# Fitting a nanobody to a putative acyltransferase

The site on this putative acyltransferase from Bacilli poses a mixed chemical problem. Its strands carry nonpolar side chains, while glutamates and arginines lie close by. A binder must cover greasy surface and also accommodate charges that are costly to take out of water.

We follow a ranked series of nanobody variants, each built from and compared with the incumbent, the best design so far. All structures are predicted, and every outcome comes from comparing computed interfaces rather than from measurement.

Target sequence: MEDYLERGQVFALFDQDGTAELIGVYVLLKTRPGTMELVNLAIREEFRRKGYGKRLIKDALTRSKQAGIRTLEVGTANSSLGPLELYLKCGFRMTHLDLDFFRRHYPEPIFENEVECRDMVRLKHDL

Starting nanobody: EVQLVESGGGLVQPGRSLTLSCAASGFNYPFNLMGWYRQAPGKQRELVAAIIGQVLYYADSVKGRFTISRDNAKNSIYLQMNSLRPEDTALYYCALMLLRFKHQTINSKKYWGQGTQVTVSS

Computed backbone of the complex, before any changes:
């Protein structure tokens, strides 16, 4: 398996209104012809709940379309209701569940808000 | 432990150039941001330029004059400063931010060098 950072492209958002600090990042990884996956989308803690997640997702959609990509895919845990809502509001559609994804890939159970992270919810956006 | 060692500062006349260097050591984490901040007397520390992966950031005040670059083999970053102006006078700090992901949140730890003085005066 190739190095994740060597195959992916990193993108970042910087705060223009003050100290010019890093706000958040995401990575686009080409998985097959015409298709990319949005991975490692994250916001620095001090910048959460200010709409930056939506900005990063929209930036990823625009960049993928400009690169000639037809489909942008994303996955989120069954326990991550906030991110799921955000992706749906940005026009992603749920496609399937990868059941027991986290149990297969992590040695210990993971919990988020008292809900086990167990399944990967897969979504896509046609461009 | 993480160490950041700056060099290359000095006194120069307006319009001249300087190259700052920062050698980083003491970490083994590939997802990080490195950059240059500066602090002029009586002002807050501000980000001048940063690099993360292929992404470059420059403050508006230095765009077109400064260039940041990174040598991953030497774990070093550089700031080429051209067409220097008196307002570029500041203590320049190398900075490292380790970007650790947790549930779509970045927990970051920031490290600073000791700074190198750049003075632009006729």
């Amino acid at each position: 398996m190739e190095d994740y950072l060597e195959r992916g492209q990193v993108f970042a958002l910087f705060d223009q209104d003050g100290t010019a600090e890093l706000i958040g990042v995401y990575v686009l990884l080409k998985t097959r012809p015409g298709t990319m996956e949005l991975v490692n989308l994250a916001i620095r803690e001090e910048f959460r709940r200010k709409g930056y997640g939506k900005r990063l997702i929209k930036d990823a959609l625009t960049r993928s379309k400009q690169a000639g990509i037809r489909t942008l895919e994303v996955g989120t845990a069954n326990s991550s209701l906030g991110p799921l809502e955000l992706y749906l509001k940005c026009g992603f559609r749920m496609t399937h569940l990868d059941l027991d994804f986290f149990r297969r890939h992590y040695p210990e159970p993971i919990f988020e808000n008292e809900v086990e992270c167990r399944d990967m919810v897969r979504l896509k956006h046609d461009l | 432990e993480v160490q950041l060692v700056e060099s290359g500062g000095g006194l120069v006349q307006p319009g001249r150039s300087l190259t700052l260097s920062c050698a980083a050591s003491g970490f083994n984490y590939p997802f990080n941001l490195m950059g240059w901040y500066r602090q002029a007397p009586g002002k807050q520390r501000e980000l001048v330029a940063a690099i993360i992966g292929q992404v470059l950031y420059y403050a508006d005040s230095v765009k077109g004059r400064f260039t940041i670059s990174r040598d991953n083999a030497k774990n070093s970053i550089y700031l080429q400063m051209n067409s220097l102006r008196p307002e570029d006078t500041a203590l320049y700090y190398c900075a490292l931010m380790l970007l650790r992901f947790k549930h779509q949140t970045i927990n970051s730890k920031k490290y600073w060098g000791q700074g190198t003085q750049v003075t632009v005066s006729s």

Residues are numbered sequentially along each chain, not by an antibody scheme. Every substitution is in the binder, whose three variable loops are CDR1, CDR2 and CDR3.

## 1. Ile52Ala, Gln104Glu and Ile106Trp

Ile52 in CDR2 touches target Val10. In CDR3, Gln104 meets target Pro83, Ile106 lies along target Ala42, Ile43 and Arg44, and both form backbone hydrogen bonds with Ile43. The modeled complex suggests that these substitutions together loosen binding.

Trp106 reaches target Leu22, but the binder shifts and those backbone bonds disappear. The bulky indole may pry CDR3 off the strand, although its effect is not isolated.

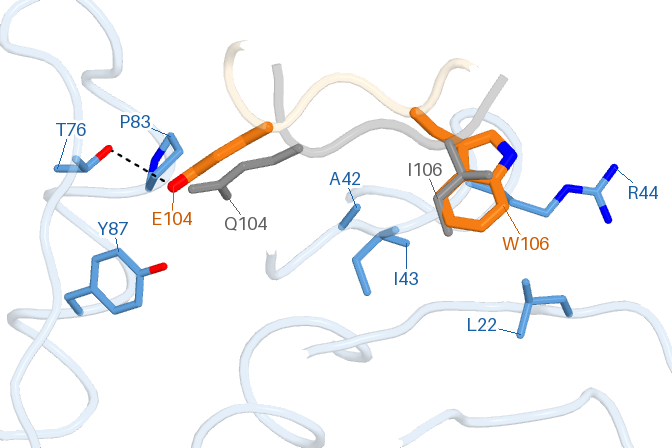
Ile106Trp and Gln104Glu near target Leu22, Ile43, Arg44 and Pro83, with old side chains gray, new ones orange and target residues blue. The close-ups each come from a single predicted structure, whose polar contacts are dashed; some don't hold up in repeat predictions, and the text doesn't count them.

## 2. Leu33Ile

Leu33 in CDR1 rests against target Phe14 and Leu22. For its isomer isoleucine, the model predicts impaired binding.

Ile33 keeps only Leu22, and binder Gln104 loses its backbone bond to target Ile43. Branching closer to the backbone probably spoils the fit, even with hydrophobicity preserved.

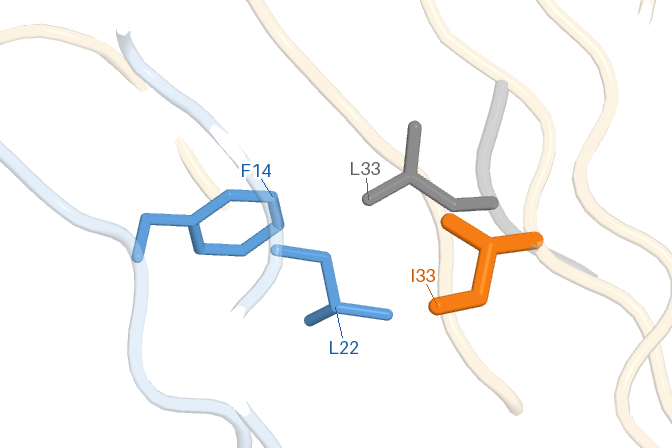
Leu33Ile beside target Phe14 and Leu22.

## 3. Leu33Val, Met97Gln and Phe101Arg

Leu33 touches target Phe14 and Leu22. In CDR3, Met97 leans on target Arg44, and Phe101 covers target Val25, Asn40 and Ala42. Under these substitutions, the interface is expected to become far weaker.

The model cannot place this binder reliably, so there are no new contacts to interpret. Shrinking one nonpolar side chain while making the others polar or charged plausibly removes too much packing.

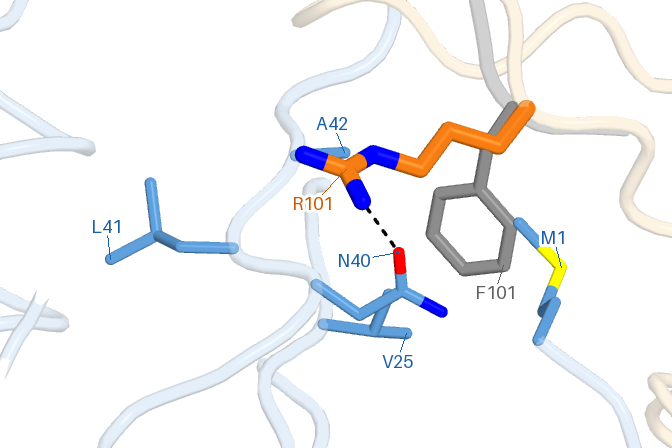
Phe101Arg with target Val25, Asn40, Leu41 and Ala42.

## 4. Pro30Met and Tyr57Val

Pro30 in CDR1 contacts target Leu5, and Tyr57 in CDR2 contacts target Phe14 and Ala20. The modeled complex suggests that this pair leaves binding about the same.

Met30 meets target Glu6 instead, Val57 keeps only Phe14, and binder Gln54 gains a backbone bond to target Val10. Gains and losses may cancel. The starting design remains the incumbent.

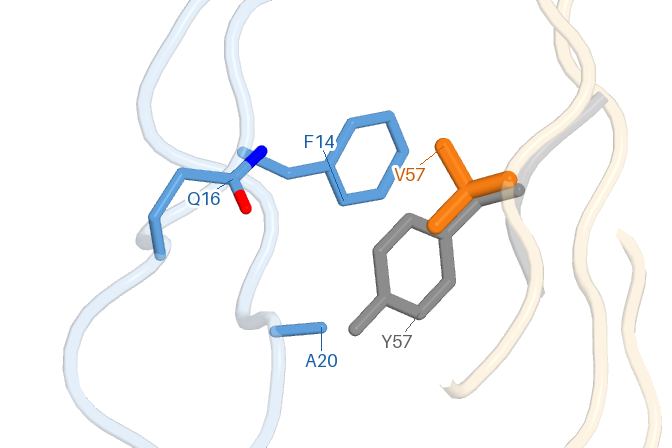
Tyr57Val near target Phe14, Gln16 and Ala20.

## 5. Gly53Glu

Gly53 in CDR2 has no consistent contact with the target. With glutamate here, the model predicts improved binding.

Glu53 settles against target Val10, while binder Phe101 loses touch with target Asn40. Valine offers no charge to pair with, so the benefit probably comes from the side chain's carbons or from a less flexible loop. Gly53Glu is carried forward.

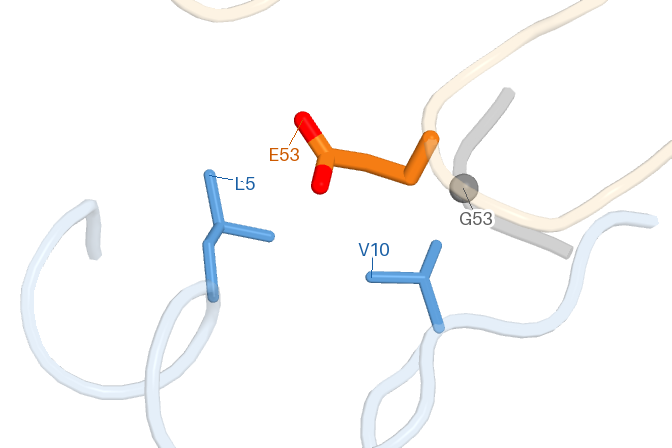
Gly53Glu beside target Leu5 and Val10.

## 6. Glu53Ala

The incumbent's Glu53 lies against target Val10. When it is trimmed to alanine, the interface is expected to become neither stronger nor weaker.

Ala53 still touches Val10, which suggests that a methyl group suffices and the carboxylate adds little. The incumbent keeps Glu53.

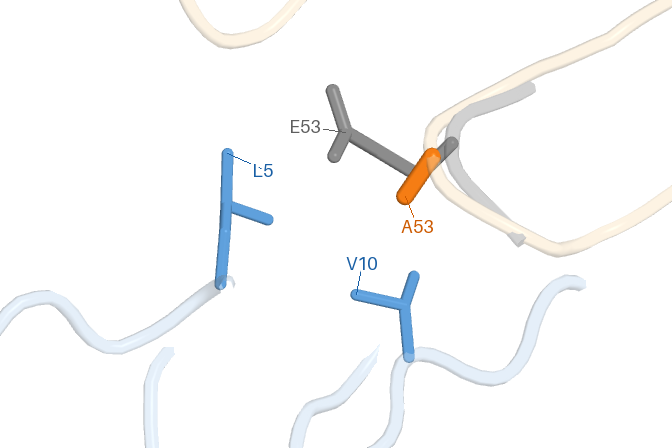
Glu53Ala beside target Leu5 and Val10.

## 7. Pro30Ser and Glu53Asp

In the incumbent, Pro30 only grazes target Glu2, while Glu53 contacts target Val10. The modeled complex suggests no real change in binding from this pair.

Ser30 has no regular partner, and Asp53 keeps the Val10 contact. This fits the idea that having a side chain at position 53 matters more than its length. Neither substitution is kept.

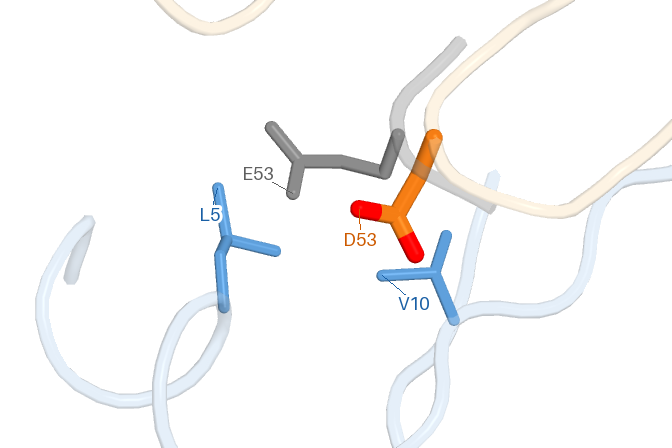
Glu53Asp beside target Leu5 and Val10.

## 8. Leu99Asp

Leu99 in CDR3 sits against target Leu22. For aspartate, the prediction is severely impaired binding.

No dependable arrangement of the complex emerges. The likely cause is the cost of stripping water from a carboxylate to set it against a hydrocarbon, which offers no hydrogen bond in return.

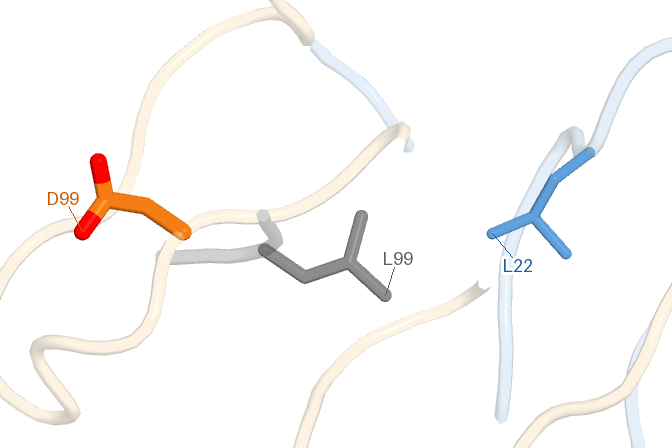
Leu99Asp near target Leu22, with the variant laid onto the earlier design's pose.

## 9. Pro30His and His103Asn

Pro30 brushes target Glu2, and His103 in CDR3 only just reaches target Ala42. Under these substitutions, the predicted interface is about as strong as before.

Neither new residue holds a contact, so both positions appear peripheral. The incumbent stands.

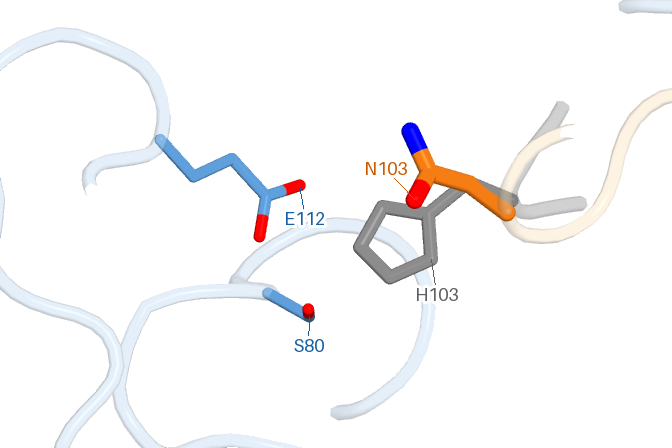
His103Asn with target Ser80 and Glu112.

## 10. Phe31Leu, Asn32Tyr and Tyr57Asn

In CDR1, Phe31 covers target Leu5, Val10 and Val25, while Asn32 has no stable partner on the target. Tyr57 touches target Phe14 and Ala20. The modeled complex suggests that the combination tightens binding.

Leu31 retains Leu5 and Val10, and Tyr32 makes no lasting contact. Asn57 still meets Phe14 and adds hydrogen bonds to target Gln16 and the Ala20 backbone. These may outweigh the packing on Phe14 lost by binder Leu33, Leu47 and Ala50, but no single substitution can take the credit. All three are carried forward.

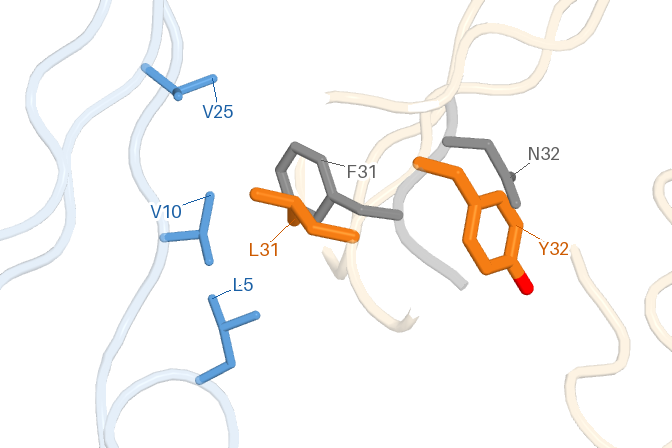
Phe31Leu and Asn32Tyr near target Leu5, Val10 and Val25.

## 11. Lys110Arg

Lys110 in CDR3 forms a salt bridge with target Glu21 but also lies near the positive target Arg44. With arginine, the model predicts essentially unaltered binding.

Arg110 keeps both the bridge and the like-charged neighbor, so the electrostatic balance is presumably similar. Lys110 stays.

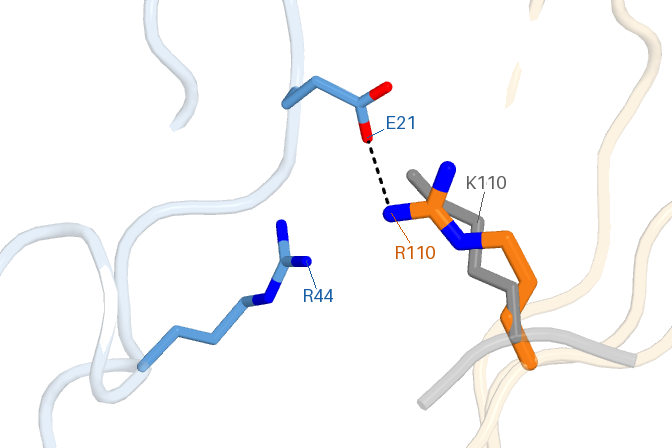
Lys110Arg with target Glu21 and Arg44.

## 12. Val55Leu and Leu99Ile

Val55 in CDR2 contacts target Phe14, and Leu99 now touches target Leu22 and Val25. Under this pair, the interface is expected to become stronger.

Leu55 lies on target Phe11 and Ala12, Ile99 keeps Val25, and binder Phe101 gains target Val27 and Leu41. The reshaped side chains may seat both loops better on the strands, though their contributions cannot be separated. Both join the incumbent.

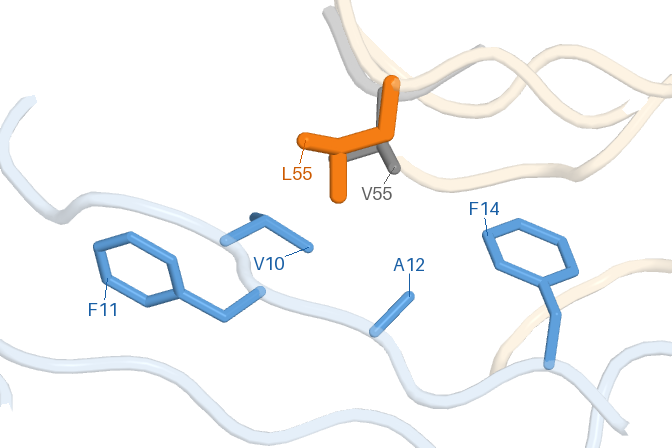
Val55Leu near target Val10, Phe11, Ala12 and Phe14.

## 13. Tyr29Lys

Tyr29 in CDR1 makes glancing contact with target Leu5. The modeled complex suggests that lysine does not appreciably change binding.

Lys29 finds no steady partner, and there was probably little to lose. The incumbent is unchanged.

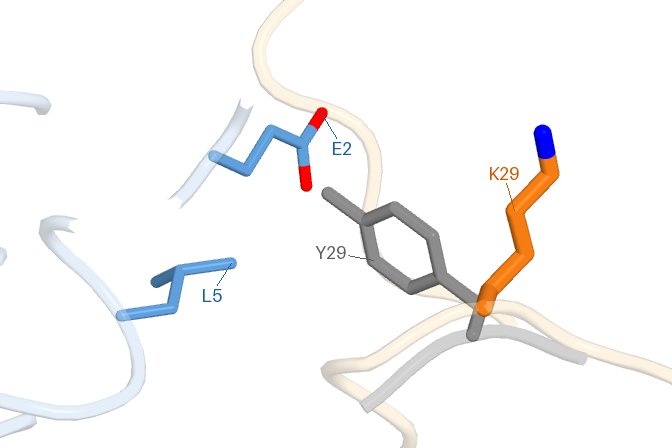
Tyr29Lys near target Glu2 and Leu5.

## 14. Ile106Lys

Ile106 nestles against target Val25, Ala42, Ile43 and Arg44, and its backbone hydrogen-bonds to those of target Ile43 and Glu45. For lysine, the model predicts impaired binding.

Lys106 merely skims target Arg48, and binder Gln104 and Thr105 also lose contacts. A charged side chain seems unable to occupy this largely nonpolar seat, and the backbone pairing goes with it.

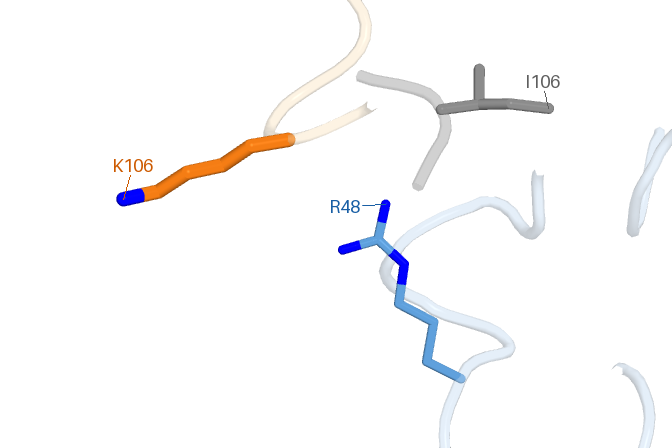
Ile106Lys near target Arg48, with the old binder laid onto the new pose.

## 15. Tyr29Trp, Leu56Ile and Met97Asp

Tyr29 lightly touches target Leu5, Leu56 in CDR2 grazes target Phe14, and Met97 rests on target Arg44. Under these substitutions, the interface is expected to become weaker.

Trp29 and Ile56 hold no contacts. Asp97 forms a salt bridge with Arg44, but binder Phe101 loses target Val27 and Leu41, and binder Ile106 loses its backbone bond to target Glu45. The bridge may not repay this disturbance of CDR3.

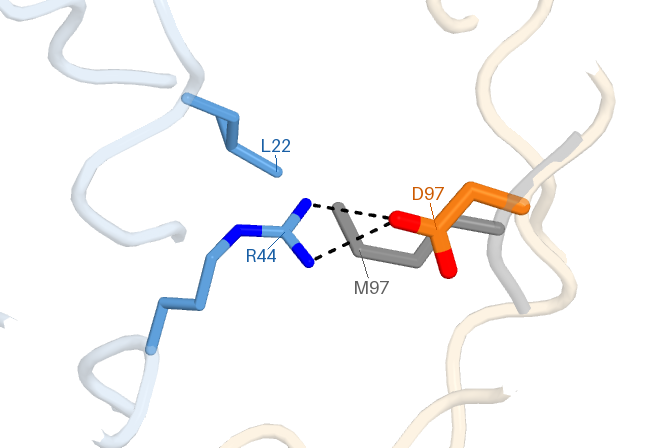
Met97Asp with target Leu22 and Arg44.

## 16. Met97Asp

Here only Met97, which lies against target Arg44, is replaced. The modeled complex suggests that aspartate loosens binding.

The salt bridge forms again, so the contacts alone do not explain the result. Dehydrating the carboxylate and giving up methionine's packing may cost more than the ion pair returns. This substitution could therefore account for the previous outcome too.

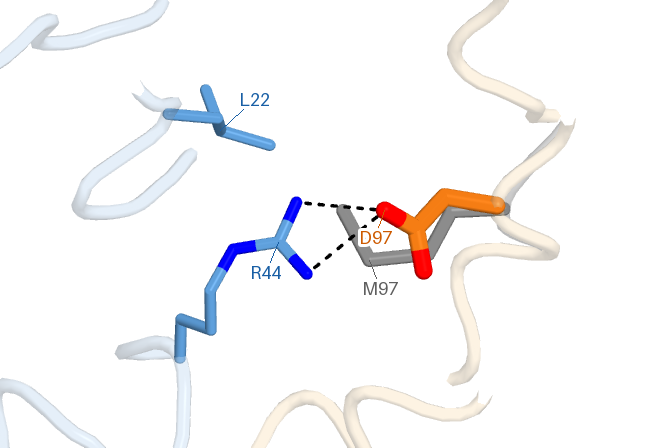
Met97Asp as a single substitution, beside target Leu22 and Arg44.

## What this target wants from a binder

The best design overall is variant 12, which carries Phe31Leu, Asn32Tyr, Gly53Glu, Val55Leu, Tyr57Asn and Leu99Ile. Its interface is confidently predicted and ranks far above that of the start.

Final sequence: EVQLVESGGGLVQPGRSLTLSCAASGFNYPLYLMGWYRQAPGKQRELVAAIIEQLLNYADSVKGRFTISRDNAKNSIYLQMNSLRPEDTALYYCALMLIRFKHQTINSKKYWGQGTQVTVSS

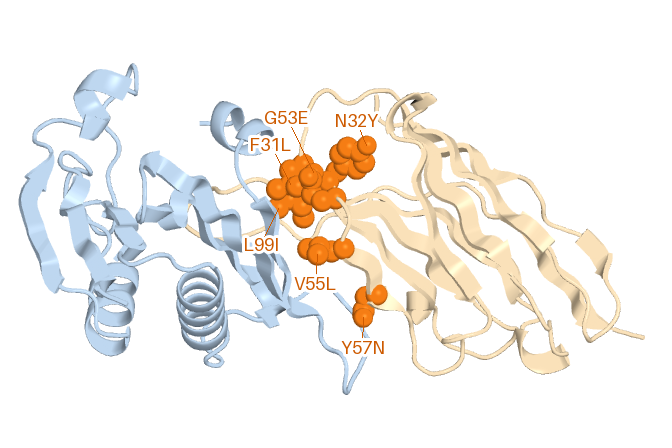
The whole final complex, with the target pale blue, the binder pale orange and side chains that differ from the start as orange spheres.

The predictions favor a nonpolar CDR3 core. Binder Ile99, Phe101 and Ile106 gather around target Val25, and binder Met97 rests on target Arg44. Binder Gln104 and Ile106 pair with the backbone of target Ile43, while Thr105 and Ser108 of the same loop hydrogen-bond to nearby charged target residues.

Around this core, they favor leucine over isoleucine at binder position 33, against target Leu22, and a side chain at position 53 to meet target Val10, where even alanine serves. Binder Leu31 and Leu55 supply further nonpolar contact, and binder Asn57 hydrogen-bonds to the target loop bearing Gln16 and Ala20, though each is supported only in combination. Binder positions 29, 30 and 103 appear tolerant, and 110 accepts lysine or arginine.

The predictions argue against aspartate at binder positions 97 and 99, lysine at 106 and, less certainly, tryptophan at 106 or arginine at 101. In this core they prefer a well-fitted nonpolar side chain to a charge, even where a salt bridge is on offer.